# Nanobody mutations against a thiamine phosphate synthase/TenI domain protein

The starting design is a nanobody that sits on a loop-rich face of its target, a bacterial thiamine phosphate synthase/TenI domain-containing protein. All structures and outcomes here come from prediction, not measurement.

Target sequence: MARCYSVFVPNRHPPLPQIWLITDARNDTALERSLARLPRGSGLIYRHYHLPPVERRARFDELARIARRFGHSAILSGTTRQARAWNADGAYGAAEKLAPGPATWRLVTVHSLRELARAHRARADAVMLSPVFPTRSHPGGATLGPLRFHLLAARSAVPVIALGGMTRHRARHLPTQNWAAIQAFAS

Starting nanobody: EVQLVESGGGLVQPGGSLRLSCAASGFTFKWYFMSWVRQAPGKGLEWIGRIWQGGSADYNPSLKSLVTISRDNSKNTLYLQMNSLRAEDTATYYCATHSGLRNGGEGLNYWGQGTTVTVSS

This is the structural model for those sequences.
């Protein structure tokens, strides 16, 4: 008897979204259009720290509904408890914030080997390494660069997502298929 | 090629315990979410639970007290521990991979052949 409860695709698919859209006030007006235009199965990391609590929840619910219609995952920057309460697909943040609380998918931010070790101890399901390249937001700030990114990625027990100054061209030169940006993919 | 091979099934008495294993090969196991699903004779598929890469697990609420899912990424192996088994737990048990973060029918791309558990006095 054939197993037919999901579509079997002969080519391997990555276990995580390859492209991640990160939100803030600057891209808010374009988010619906961006979600409609991202490749299906992309990821949304919802931050929107600029909103008061009630409005922040309402905007999340709206964007998550739209994201899911297009097959995207909706990850909340918040605690694991909050992610469960808001019916998010996971939580995003520092290891200390994500270590406690109920079971949920954990995307932990990492900037160093020490933070990578903390992410593993916090049972991170994936890590976001940043900043990889210079960004307009922090033009003079320290970056990992390709070499340190490679060294950290080689040490990771879980999948790695690259953030900070990322483009498709730069992503091709890193040992990862997964990367994130704040800018919308729809023009 | 991707392979998932379940083992550890068999006959067990009511109240007993059993640990099922799923040996994975042909892909980078630590990158994949894994699920357990079962099918009782003459019934549809029932989702048991999912385990993420870091070891956190999410369960079907009706089965949460019965089962524990774990994984060993260094051995490319997924486990299902079942306790206090009853006749209604008689089923074929499958492991499967996911291609996305959401649970359910969106992304179970590869399945094992299944292992049969029979609970009978």

Numbering is sequential along each chain, not by an antibody scheme. In the binder's CDR2, W52 lies against target A103, T104, W105 and D125, while binder residues 53 to 56 hydrogen-bond to target W105, D125, R123 and R106. CDR1 brings aromatic rings to target P15, L16, W105 and P159. In CDR3, L101 rests on target P17, S73 and W105, and binder R102 forms a salt bridge with target D89.

Each mutant is made from, and compared with, the incumbent, meaning the best design so far. Mutations always refer to the binder.

## G105L

G105L, in CDR3, scores far above the starting design and becomes the incumbent. Neither glycine nor leucine keeps a steady contact with the target, so direct packing does not explain the gain. The pose shifts: binder V2 meets target F8 and P10, binder F27 also reaches P10, and binder W31 leaves target P15. Leucine may act indirectly, by restricting the shapes CDR3 can adopt.

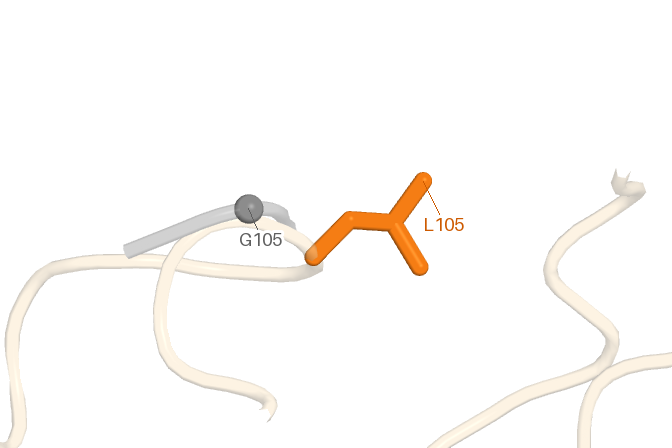
G105L, with the old binder laid onto the new pose, the old side chain in gray and the new in orange; target residues, blue in close-ups, are too distant to appear. Here and below, any dashes link polar atoms that lie close in one sampled model; only those that persist from model to model count as bonds in the text.

## G54D

The CDR2 mutation G54D is predicted to weaken binding greatly. In the incumbent, the glycine backbone hydrogen-bonds to target D125, whereas the mutant cannot be placed reliably. Aspartate would bring both bulk and negative charge next to an acidic target residue, and either could be responsible. G54 stays.

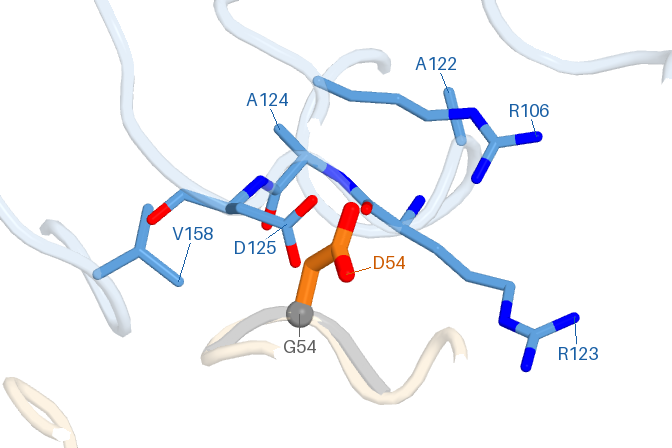
G54D laid onto the earlier pose, near target R106, R123 and D125.

## W52R

With W52R in CDR2, the mutant scores far below the incumbent. Tryptophan covers target A103, T104, W105 and D125. Arginine trades that packing for a salt bridge with D125, but also approaches the like charge of target R106. The binder moves, and its V2 and F27 lose their contacts around target P10. An ion pair appears to be a poor substitute for the broad ring.

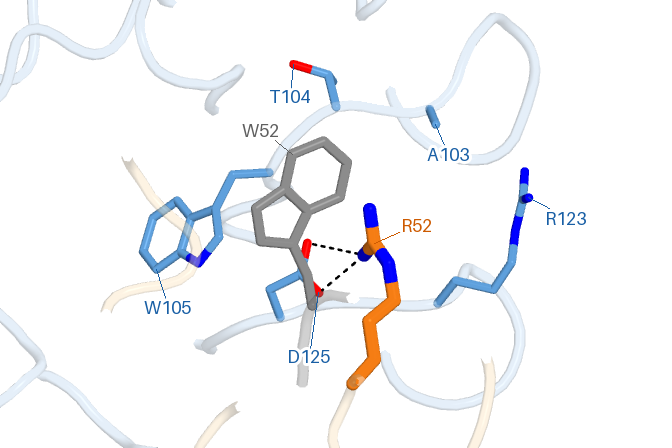
W52R beside target A103, T104, W105 and D125.

## G54P/S56D

Together, G54P/S56D score far below the incumbent. The original CDR2 residues hydrogen-bond to target D125 and R106, respectively, and the mutant has no dependable pose. Proline lacks a backbone NH and restricts the loop's geometry, which could outweigh any attraction between aspartate and arginine. The two effects cannot be separated here.

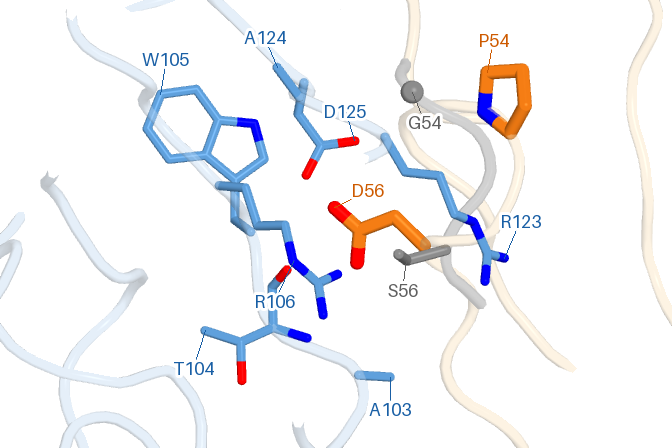
G54P/S56D laid onto the earlier pose, with target R106, R123 and D125.

## N109M

N109M, in CDR3, scores about level with the incumbent and is not kept. Asparagine rests against target F8, while methionine only grazes target Y5. Binder W31 exchanges target R12 and H13 for P15, binder Y32 gains a hydrogen bond to the target H13 backbone, and binder K30 stops packing against target A157. These gains and losses seem to cancel.

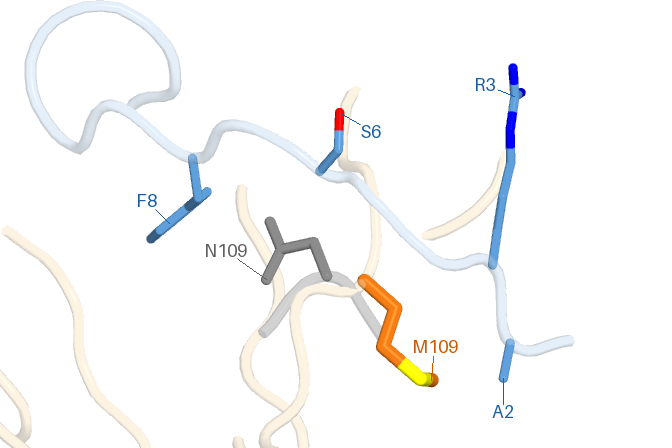
N109M near target A2, R3, S6 and F8.

## G100I

The CDR3 mutation G100I is predicted to weaken binding. Glycine only brushes target P15, whereas isoleucine packs against target W105. However, the pose shifts, and despite some new packing elsewhere, binder K30 loses target S156 and A157 while binder W31 loses target R12. The added hydrophobic contact apparently does not repay the rearrangement.

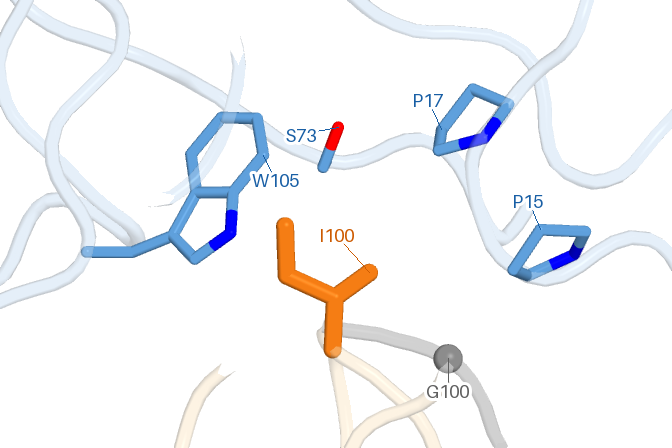
G100I among target P15, P17, S73 and W105.

## G54Y

G54Y scores far below the incumbent. Where glycine offers its backbone to target D125, tyrosine leaves the model with no convincing arrangement of the complex. Because tyrosine is uncharged, repulsion cannot account for both this result and G54D. Limited room, or a need for glycine's backbone freedom, fits both.

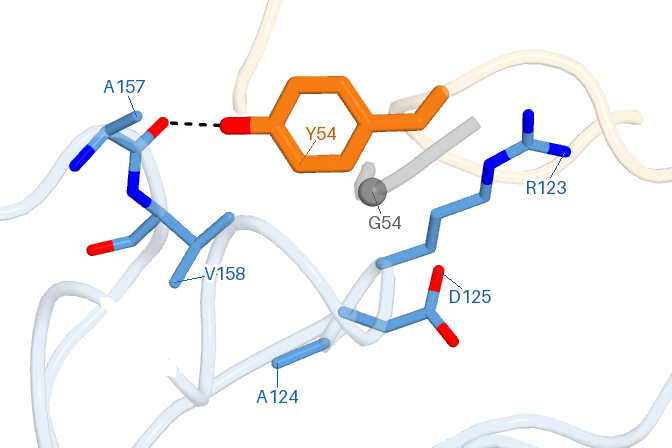
G54Y beside target R123, D125, A157 and V158.

## K30S/Y110W

K30S/Y110W, which alters CDR1 and CDR3, is predicted to strengthen binding, and both mutations join G105L in the incumbent. Lysine hydrogen-bonds to the target S156 backbone and leans on A157; serine bonds to the A157 backbone instead. The ring at binder position 110 moves from target F8 to H13.

In the shifted pose, binder Y32 and N109 also hydrogen-bond to target H13, and binder W31 regains target P15, while binder V2 and F27 give up their packing. Gathering contacts around the histidine may be what helps, but neither mutation can take the credit alone.

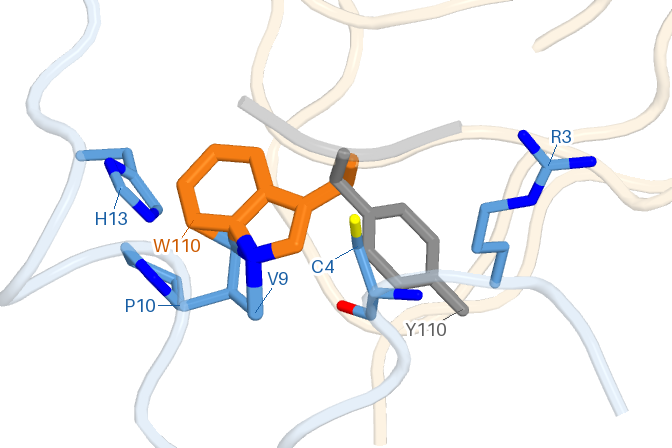
Y110W, with the old binder laid onto the new pose, near target V9, P10 and H13.

## F33Y

In CDR1, F33Y scores far below the incumbent. Phenylalanine lies against target L16 and W105, and the tyrosine mutant yields no trustworthy pose. The only addition is a hydroxyl, which may lack space or a hydrogen-bond partner in this nonpolar patch. A conservative substitution can still be costly at a packed site.

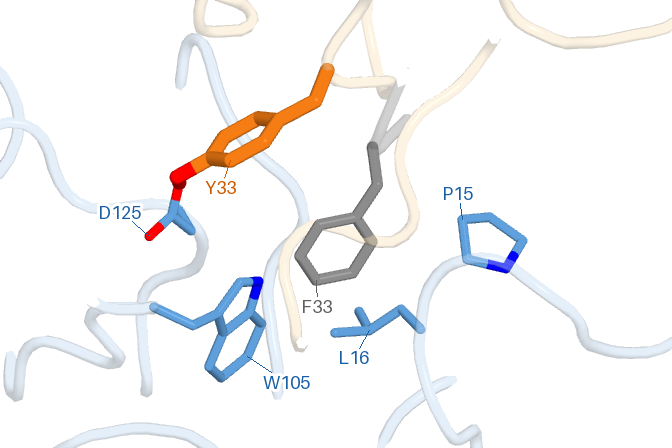
F33Y with target P15, L16, W105 and D125.

## L101K/W110I

The CDR3 pair L101K/W110I is predicted to weaken binding sharply. Leucine contacts target P17, S73, D89 and W105, and tryptophan contacts target H13; the mutant's placement is too uncertain to assign contacts. Lysine would put a charge in a largely uncharged site, albeit near D89, and isoleucine removes a broad ring. Either change could do the damage.

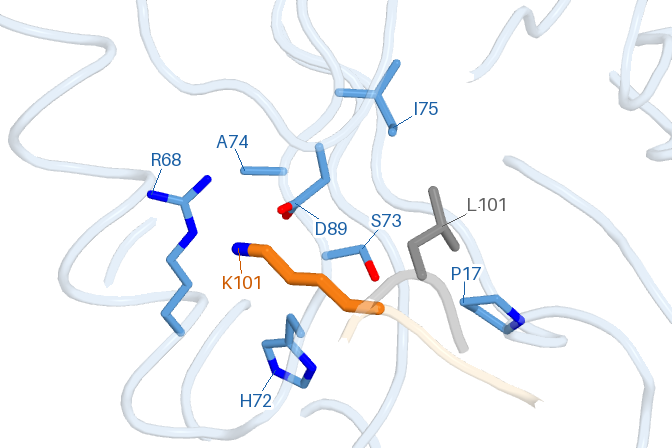
L101K laid onto the earlier pose, near target P17, R68, S73 and D89.

## L101N

On its own, L101N scores far below the incumbent. No reliable pose emerges once leucine's packing between target P17 and W105 is taken away. Asparagine is roughly similar in size but polar, so this single change suggests that the site needs a hydrophobic side chain, a reading consistent with L101K/W110I.

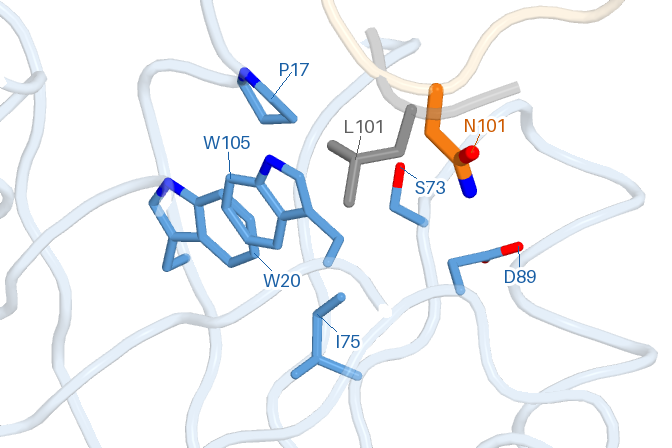
L101N laid onto the earlier pose, among target P17, W20, I75 and W105.

## S30F

S30F, in CDR1, scores below the incumbent. Serine's hydrogen bond to the target A157 backbone gives way to packing against target A157, V158 and P159. Binder S56 also gains a hydrogen bond to target R106, and binder D58 a salt bridge with target R84. These contacts do not readily explain the drop, although serine and lysine both supply a bond to the target backbone that phenylalanine does not.

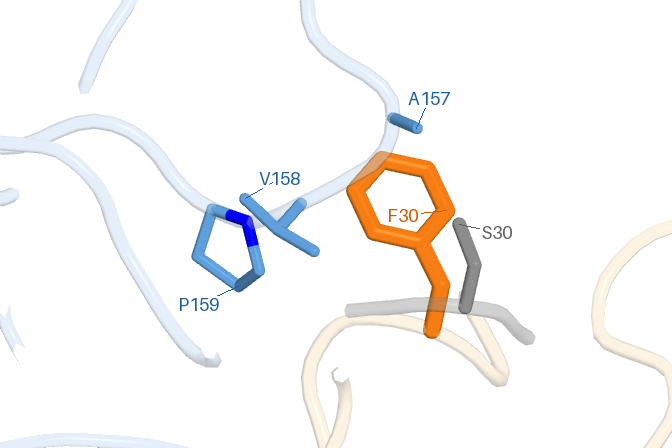
S30F beside target A157, V158 and P159.

## F33V/S56V

Combining F33V in CDR1 with S56V in CDR2 is predicted to weaken binding greatly. In the incumbent, phenylalanine sits against target L16 and W105, while serine only skims target A103, R106 and R123. The mutant cannot be positioned with confidence. Valine may be too short to replace the ring, but the lost serine hydroxyl could matter too.

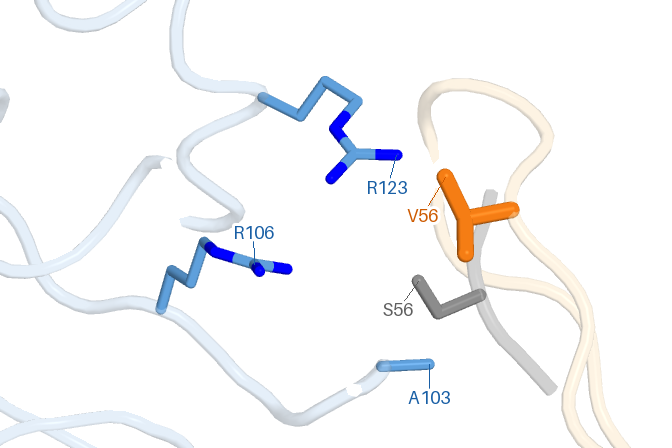
S56V near target A103, R106 and R123.

## N109A

N109A scores above the incumbent and is carried forward. Asparagine both hydrogen-bonds to target H13 and packs against it; alanine keeps only the packing. As the pose shifts, binder Y32 reaches target P14, binder S56 bonds to target R106, and binder D58 pairs with target R84. Binder R102 also escapes the like charge of target R68, though binder F33 and Q53 lose packing against target W105 and P159, respectively.

A small side chain may let the interface settle more favorably. That would fit the lack of gain from the larger methionine, although N109M belongs to a different background.

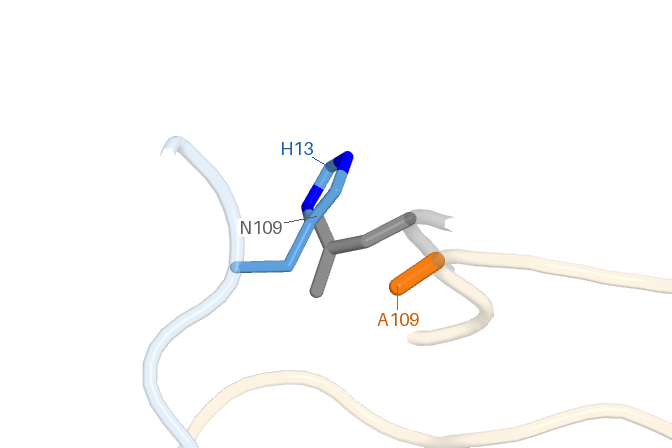
N109A next to target H13.

## G54Q

The G54Q mutant scores far below the incumbent. Glutamine keeps the backbone hydrogen bond to target D125, adds another to target R123, and lies against target R123 and V158. The contacts therefore do not explain the loss. As with the other replacements of this glycine, crowding or backbone strain is a plausible cause.

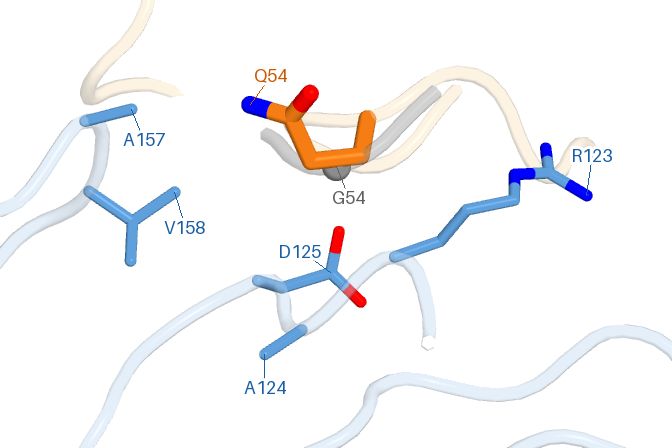
G54Q among target R123, A124, D125 and V158.

## Q53A/S56E

Q53A/S56E, in CDR2, is predicted to weaken binding severely. Glutamine hydrogen-bonds to target W105 and D125, and serine to target R106, while the mutant has no well-defined pose. Alanine removes the amide, and glutamate may be too long for serine's place despite the nearby arginine. The share of each mutation is unknown.

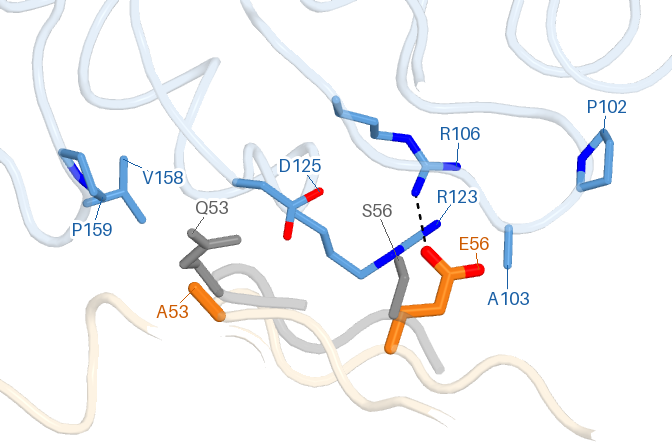
Q53A/S56E with target R106, R123, D125 and P159.

## The resulting design

The best design overall is K30S/G105L/N109A/Y110W. It scores far above the start, and its interface is predicted with confidence.

Final nanobody: EVQLVESGGGLVQPGGSLRLSCAASGFTFSWYFMSWVRQAPGKGLEWIGRIWQGGSADYNPSLKSLVTISRDNSKNTLYLQMNSLRAEDTATYYCATHSGLRNGLEGLAWWGQGTTVTVSS

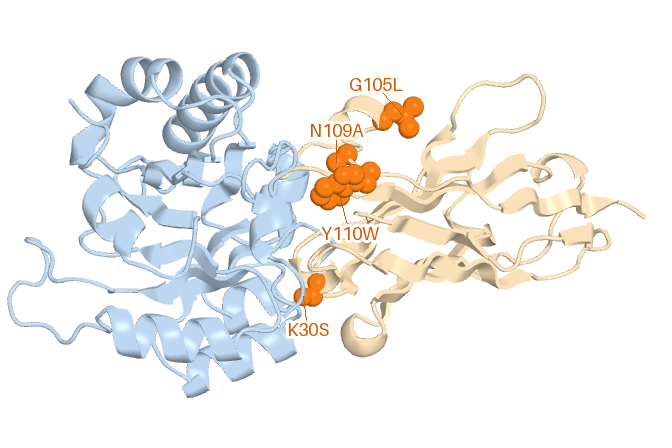
The whole final complex, with the target in pale blue, the binder in pale orange and the side chains that differ from the start as orange spheres.

## What this target wants from a binder

The predictions favor an intact CDR2. Binder W52 supplies a broad aromatic surface against target A103 to W105, and binder Q53 and G54 hydrogen-bond to target D125. Binder S56 and D58 provide polar partners for target R106 and R84. The case for Q53 and S56 rests on double mutants, and that for D58 on contacts alone.

Around this core, the models favor hydrophobic binder L101 against target P17 and W105, and aromatic binder W31 and Y32 along target P15. They also favor keeping binder F33, although it is not among the final pose's main contacts. Target H13 is met by a small side chain at binder 109 and a large ring at 110, whose benefit is seen only together with serine at 30. Leucine at binder 105 helps without steadily touching the target.

The predictions disfavor replacing binder G54, putting arginine at 52, making 101 polar, adding a hydroxyl at 33, and placing bulky hydrophobic groups at 30 or 100. Extra contacts alone are a poor guide, since several mutants gain them and still score below the incumbent.